# Editing a nanobody against a bacterial CoA-binding protein

The site on this bacterial CoA-binding domain-containing protein posed a mixed chemical problem. Nonpolar helix and loop residues lay beside tyrosines and positively charged side chains, so a binder had to cover greasy surface while accommodating polar groups that would otherwise face water.

Target: MDLKEIMQYDNFVVAGDTLNEEKYAYKIKHELIDNGYKVYSVGKELKSLNDIEEEVDILDLCINPPAGLKLLKENKKKFKGVIIQPGAGSEEITKFLDENNYNYMDGCLLVGIRLYPKNVTKMYKK

Starting nanobody (VHH): QVQLQESGGGLVQAGGSLRLSCAASAADIRFAFMGWYRQAPGKERAAAAAALENGRTDAADSVKGRFTISRDNAKNTVYLQMNSLKPEDTAVYYCAAFALGPNEREYWGQGTQVTVSS

Predicted structure:
Amino acid sequence: MDLKEIMQYDNFVVAGDTLNEEKYAYKIKHELIDNGYKVYSVGKELKSLNDIEEEVDILDLCINPPAGLKLLKENKKKFKGVIIQPGAGSEEITKFLDENNYNYMDGCLLVGIRLYPKNVTKMYKK
Amino acid sequence: QVQLQESGGGLVQAGGSLRLSCAASAADIRFAFMGWYRQAPGKERAAAAAALENGRTDAADSVKGRFTISRDNAKNTVYLQMNSLKPEDTAVYYCAAFALGPNEREYWGQGTQVTVSS
């Protein structure tokens, strides 16, 4: 799974502090919205991944590793992929994802949003 | 404090080439998401090329096949090789480094002007 593939999906979950303007989770949430993606925010807004009733595609882990692992262990949603932001990963997280057959990558979603703008990419997807 | 310094801009004729450089200090570029962005007159800043995970790179569709980002870790420097330049490539080019850590801010250079004449 790579960043260009991730940006072909429409429904994103950002796990992190999406209310603090100084955090990457906030930037990612708002740049996703500005580029026409559907975004759900977990951590400071929604408390659990399971609080999302709608279909989800990509989970962006942008939260401290212990909190991220807790969200993953409680999760009942089916994600097509997980992107782990710098500093959000751990050996425990990657072991959990491997054991549960998740598709995942280490990366920065801001790079994907900015390099693969939805208006061009979505026009020609699939 | 991380500092990024671009160089290599200038005036070039259409069809020509330029190589931009971005020297980084106070941070190791191996652990950053490095990229090149540009802002043309009257337009918003847009990505031109970026380093991706696992040593991969890519360029925006508008410059794909013409622009290539690369790095020299020994010099702590990233480059943008710009070939087959068009007047539409005229812009201020910025180097950026971000996602150095979950609480690290984005770092931007001051920019270097590239002007492509007909």
């Amino acid at each position: 799974m790579d960043l260009k593939e991730i940006m072909q999906y429409d429904n994103f979950v950002v796990a992190g502090d999406t209310l603090n303007e100084e955090k990457y989770a906030y930037k990612i949430k708002h740049e996703l919205i500005d580029n026409g993606y559907k975004v759900y925010s977990v951590g400071k807004e929604l408390k659990s991944l399971n609080d999302i009733e709608e279909e989800v595609d990509i989970l962006d882990l942008c939260i401290n590793p212990p909190a991220g692992l807790k969200l993953l262990k409680e999760n009942k949603k089916k994600f097509k992929g997980v992107i782990i932001q710098p500093g959000a990963g751990s050996e425990e997280i990657t072991k959990f994802l491997d054991e549960n057959n998740y598709n995942y990558m280490d990366g920065c979603l801001l790079v994907g949003i900015r390099l693969y703008p939805k208006n061009v990419t979505k026009m020609y997807k699939k | 404090q991380v500092q990024l310094q671009e160089s290599g801009g200038g005036l070039v004729q259409a069809g020509g080439s330029l190589r931009l450089s971005c020297a980084a200090s106070a941070a190791d570029i191996r652990f950053a998401f490095m990229g090149w962005y540009r802002q043309a007159p009257g337009k918003e800043r847009a990505a031109a090329a970026a380093a991706l995970e696992n040593g991969r790179t890519d360029a925006a569709d508008s410059v794909k096949g013409r622009f290539t980002i690369s790095r020299d870790n020994a010099k702590n420097t990233v480059y943008l090789q710009m070939n087959s330049l068009k007047p539409e490539d005229t812009a201020v080019y910025y180097c950026a480094a971000f996602a150095l850590g979950p609480n690290e801010r984005e770092y931007w250079g001051q920019g270097t002007q590239v002007t492509v004449s007909s």

All structures and binding effects described here were computed, and none was measured. Each mutant was compared with the reference, the best design up to that point. Numbering runs sequentially along each chain and follows no antibody scheme.

## 1. Phe98Met

Predicted binding was improved by Phe98Met in CDR3. The phenylalanine had rested against target Tyr24, Cys108, Leu110 and Val111, whereas methionine met Leu110 and Arg114. Binder Glu106 also no longer sat near the like charge of target Glu31. A flexible side chain may have fitted better than a rigid ring. This mutant became the reference.

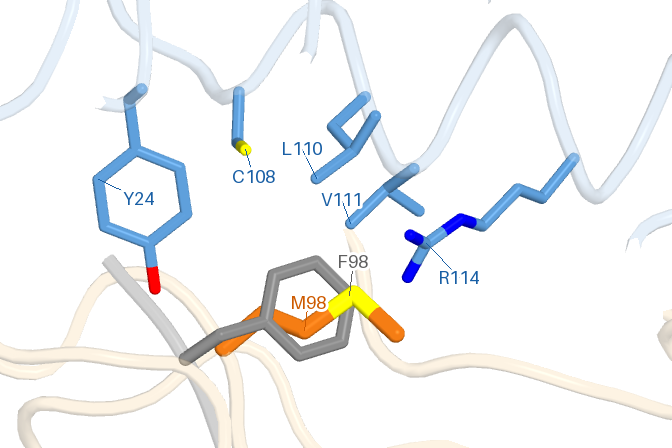
Phe98Met, with the old side chain in gray, the new in orange, and target Tyr24, Cys108, Leu110, Val111 and Arg114 in blue. Only one of the repeated predictions is pictured each time, with dashes for its possible hydrogen bonds; the description keeps to bonds found in a majority of the models.

## 2. Ala99Tyr

The CDR3 edit Ala99Tyr was inferior by the score and was dropped. The backbone hydrogen bond to target Tyr24 survived, but alanine's packing against Pro86 and Cys108 disappeared, and neighboring binder residues changed partners. The large ring probably could not occupy the space that had suited a methyl group.

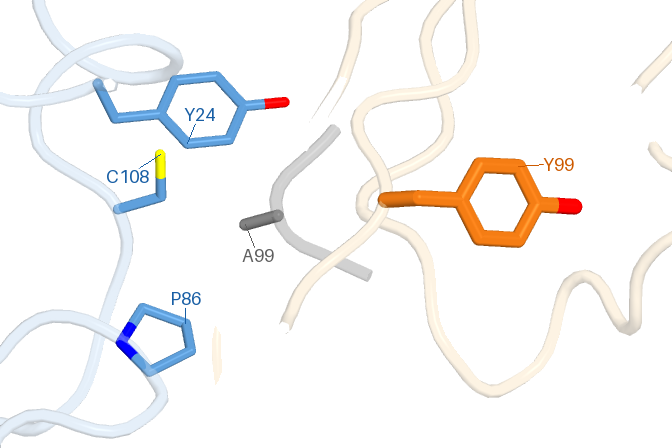
Ala99Tyr beside target Tyr24, Pro86 and Cys108.

## 3. Phe33Arg

Phe33Arg in CDR1 was expected to reduce affinity greatly. Phenylalanine had covered target Pro86, Gly107, Cys108 and Val111, while the arginine mutant could not be placed reliably on the target. Burying a charge against this largely nonpolar patch was a likely cost. The reference stood.

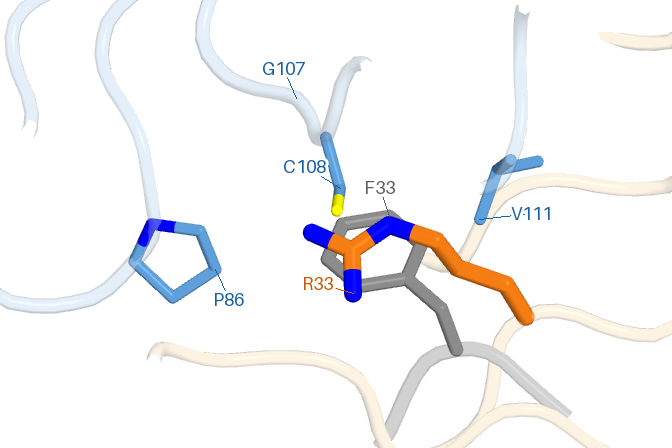
Phe33Arg with target Pro86, Gly107, Cys108 and Val111.

## 4. Ala32Gly

Ala32Gly, also in CDR1, was superior by the score and was carried forward. Alanine had made no consistent target contact, and glycine only grazed Pro86, but the nanobody shifted its position. Binder Tyr37 gained a hydrogen bond to target Arg114, while binder Ala50 and Leu52 settled against Val111 and Gly107, respectively. Binder residues 33, 98 and 99 gave up some packing. Removing the methyl group may have provided the room or backbone freedom for this rearrangement.

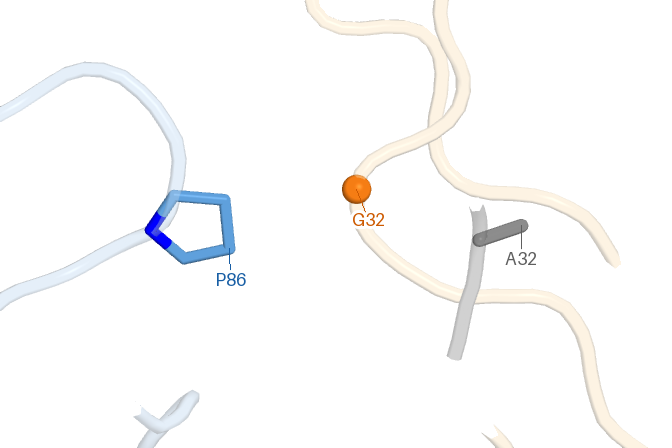
Ala32Gly near target Pro86.

## 5. Phe33Tyr

Phe33Tyr was expected to enhance affinity, and it joined the reference. The CDR1 ring stayed against target Val111 and lost Cys108, while gaining a hydrogen bond to Arg114. Binder Met98 also reached target Pro86. Tyrosine plausibly suited this boundary between nonpolar and charged surface, offering a ring to one and a hydroxyl to the other.

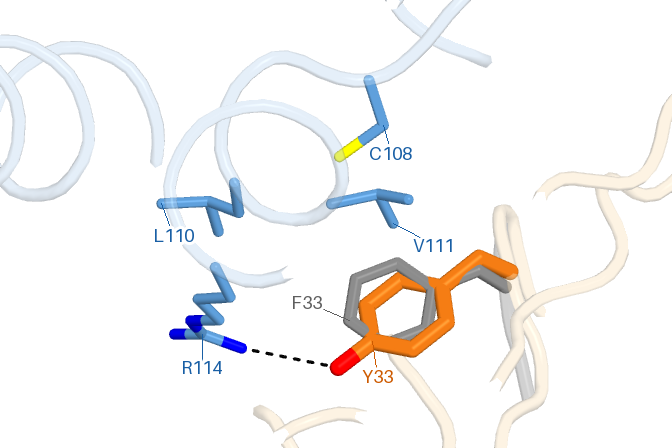
Phe33Tyr among target Cys108, Leu110, Val111 and Arg114.

## 6. Arg56Tyr

With Arg56Tyr in CDR2, predicted binding was essentially unchanged. Arginine had only brushed target Asp106, whereas tyrosine lay against Leu3 and Met105 and hydrogen-bonded to the Leu3 backbone. These gains may have been offset, since binder Asp58 lost contact with Leu3 and binder Lys64 approached the like charge of target Lys4. Arg56 was retained.

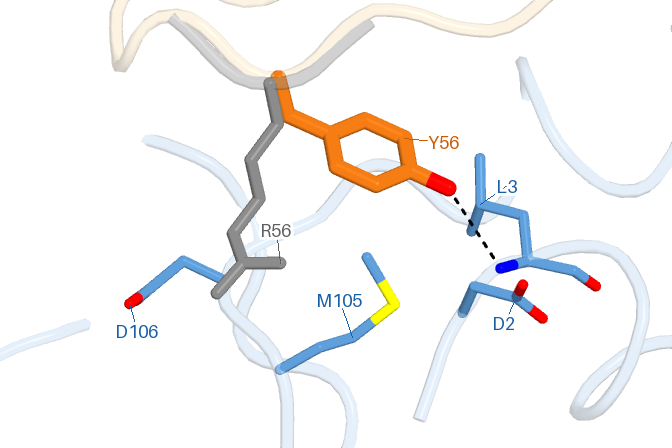
Arg56Tyr with target Asp2, Leu3, Met105 and Asp106.

## 7. Glu106Ala

The CDR3 mutant Glu106Ala was far inferior by the score and was discarded. Glutamate had formed salt bridges with target Lys27 and Arg114, and with alanine no dependable binding arrangement emerged. Pairing with those positive charges appeared to anchor the loop.

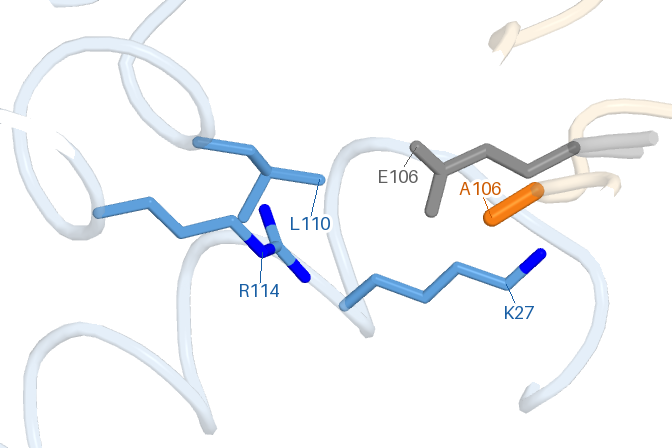
Glu106Ala beside target Lys27, Leu110 and Arg114.

## 8. Leu52Thr

Leu52Thr in CDR2 was expected to leave affinity about the same. Leucine had leaned on target Gly107, and the shorter threonine made only glancing contact with Pro86. The Gly107 contact therefore seemed to contribute little. The reference kept leucine.

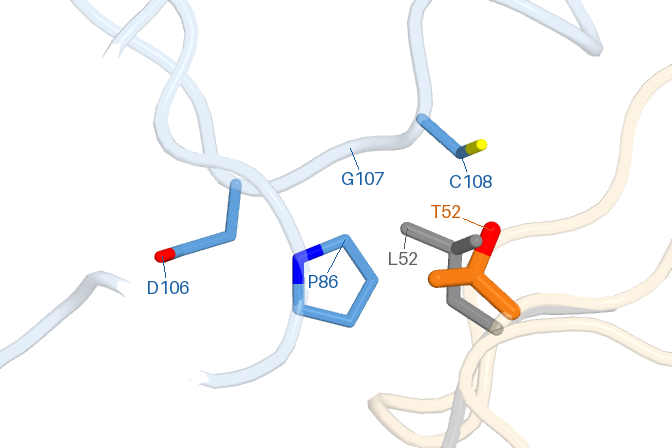
Leu52Thr near target Pro86, Asp106, Gly107 and Cys108.

## 9. Glu106Ser

Predicted binding was sharply reduced by Glu106Ser, so glutamate stayed. In place of a complex with salt bridges to target Lys27 and Arg114, this mutant gave no trustworthy structure. Serine is polar but short and neutral, which suggested that the position needed glutamate's charge, its reach, or both.

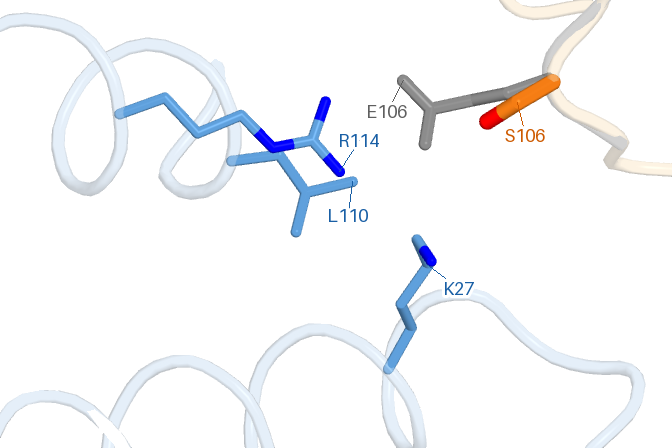
Glu106Ser overlaid on the earlier design's pose, with target Lys27, Leu110 and Arg114.

## 10. Ala99Pro

Ala99Pro was expected to reduce affinity and was not adopted. Alanine's backbone hydrogen bond to target Tyr24 gave way to a faint contact, and binder Tyr33 lost its bond to Arg114. Proline lacks an amide hydrogen and restricts the backbone, either of which could have disturbed CDR3. Together with the tyrosine result, this pointed to a need for a small side chain on an ordinary backbone.

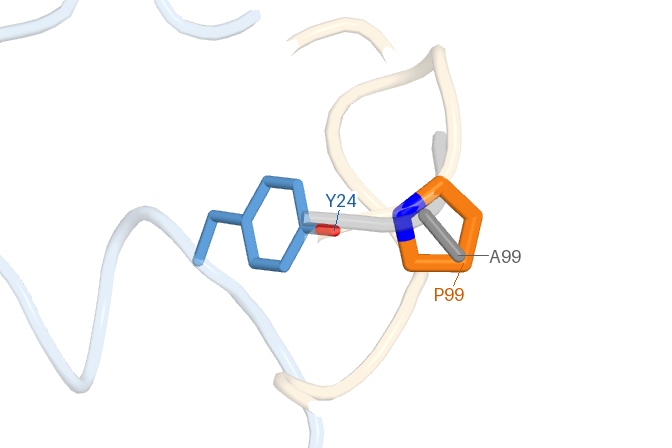
Ala99Pro next to target Tyr24.

## 11. Met98Phe

Restoring the original residue through Met98Phe was inferior by the score. In the reference, methionine now touched target Tyr24, Pro86 and Cys108, of which phenylalanine kept only Tyr24. Binder Ala99 also lost its backbone hydrogen bond to that tyrosine. Methionine was retained, its flexibility apparently useful both before and after the CDR1 edits.

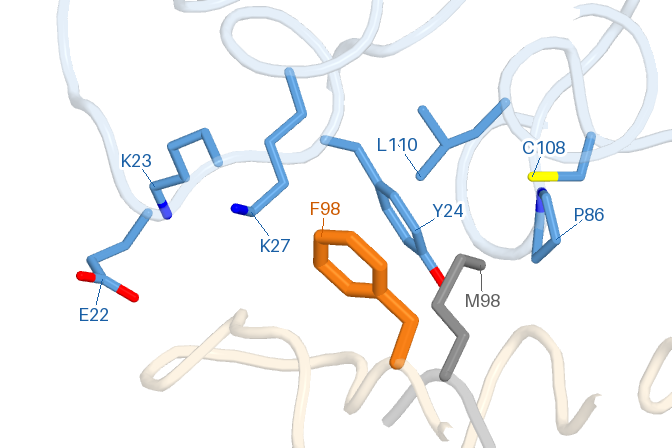
Met98Phe amid target residues including Tyr24, Pro86, Cys108 and Leu110.

## 12. Leu52Lys

For Leu52Lys, predicted binding was greatly reduced, and the edit was dropped. Lysine exchanged leucine's contact with target Gly107 for packing against Asp106 and a hydrogen bond to its backbone. However, the hydrogen bonds from binder Tyr33 to target Arg114 and from binder Asp58 to target Tyr116 vanished. Since threonine had been tolerated, the long, charged side chain probably did the harm by pulling the interface out of alignment.

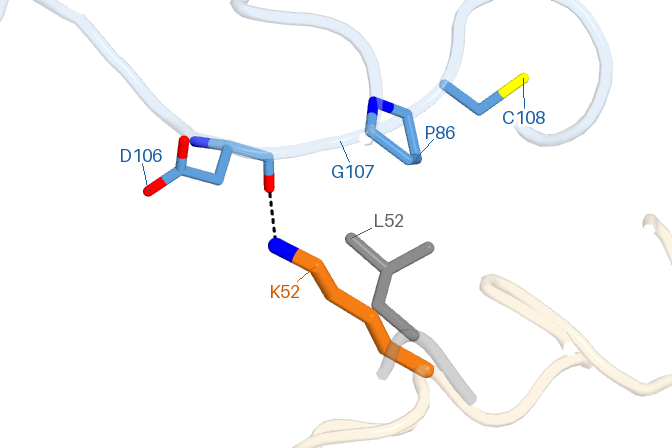
Leu52Lys with target Pro86, Asp106, Gly107 and Cys108.

## 13. Tyr33Lys

Tyr33Lys was far inferior by the score, leaving the reference as it was. Tyrosine had engaged target Val111 and Arg114, but the lysine mutant found no credible placement. As with arginine earlier, the likely causes were loss of the ring and a positive charge close to nonpolar surface and to Arg114.

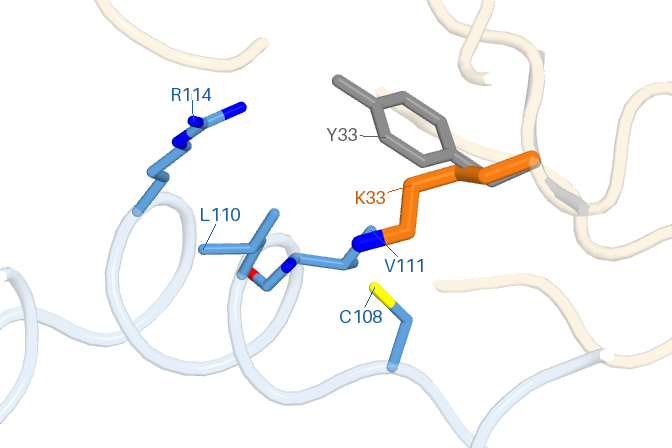
Tyr33Lys superimposed on the earlier design's pose, with target Cys108, Leu110, Val111 and Arg114.

## 14. Gly32Val

Gly32Val was expected to reduce affinity substantially and was set aside. Valine pressed against target Pro86, which glycine had scarcely reached. Meanwhile, binder Met98 lost its own contact with Pro86, and binder Tyr33 lost its hydrogen bond to Arg114. The branched side chain seemed to gain its contact at the expense of more useful ones.

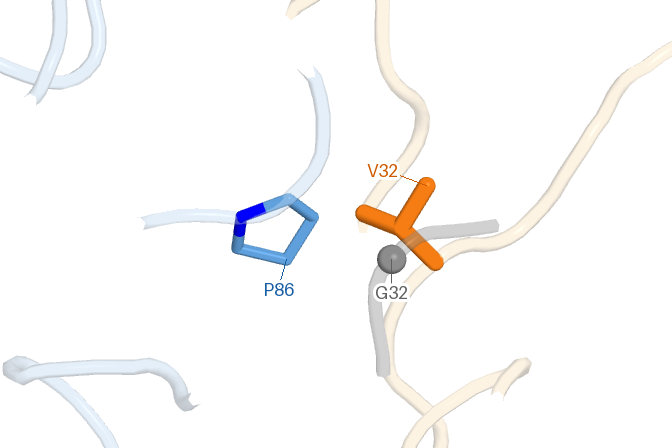
Gly32Val beside target Pro86.

## 15. Ala59Pro

Predicted binding was reduced by Ala59Pro in CDR2, and alanine was kept. Its backbone had hydrogen-bonded to target Tyr116, whereas proline only skimmed Leu115 and Tyr116. The adjacent binder Asp58 lost its hydrogen bond to Tyr116 too. Proline's ring probably disrupted the backbone presentation on which these bonds depended.

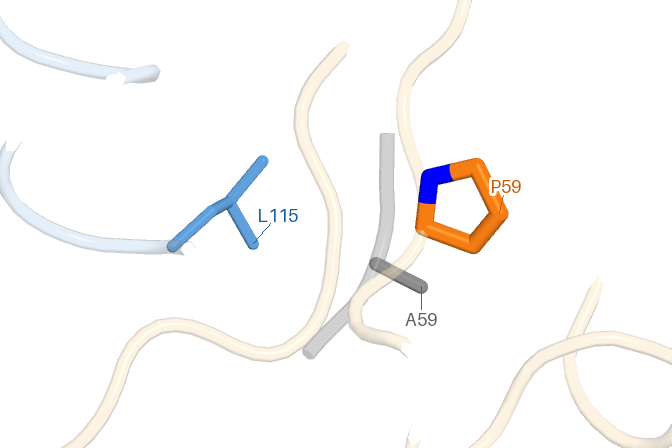
Ala59Pro near target Leu115.

## The final design and what the target favors

The best design carried Ala32Gly, Phe33Tyr and Phe98Met. It was far superior to the starting nanobody by the score, and its interface was predicted with confidence.

Final nanobody: QVQLQESGGGLVQAGGSLRLSCAASAADIRFGYMGWYRQAPGKERAAAAAALENGRTDAADSVKGRFTISRDNAKNTVYLQMNSLKPEDTAVYYCAAMALGPNEREYWGQGTQVTVSS

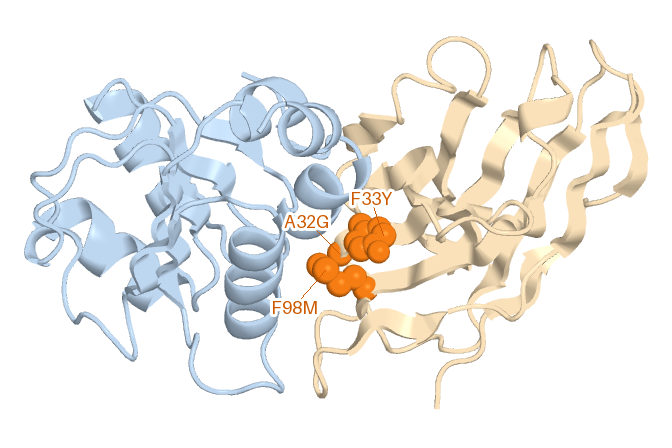
The final complex, with the target in pale blue, the binder in pale orange and side chains differing from the start as orange spheres.

The predictions favored a binder that surrounded target Arg114 with polar partners: an aromatic ring bearing a hydroxyl at position 33, framework Tyr37, and a glutamate at 106 that also paired with target Lys27. Near target Tyr24 and Pro86, they favored flexible, nonpolar methionine at 98, small alanine at 99 and glycine at 32. Binder Asp58 and the Ala59 backbone held target Tyr116. Binder Asp61 and Glu104 formed salt bridges with target Lys4 and Lys23, respectively, although no edit tested them.

The predictions tolerated threonine at 52 and tyrosine at 56. They disfavored positive charge at 33 or 52, short neutral residues at 106, bulk at 32, aromatic rings at 98 or 99, and proline at 59 or 99, where the backbone itself bonded to the target.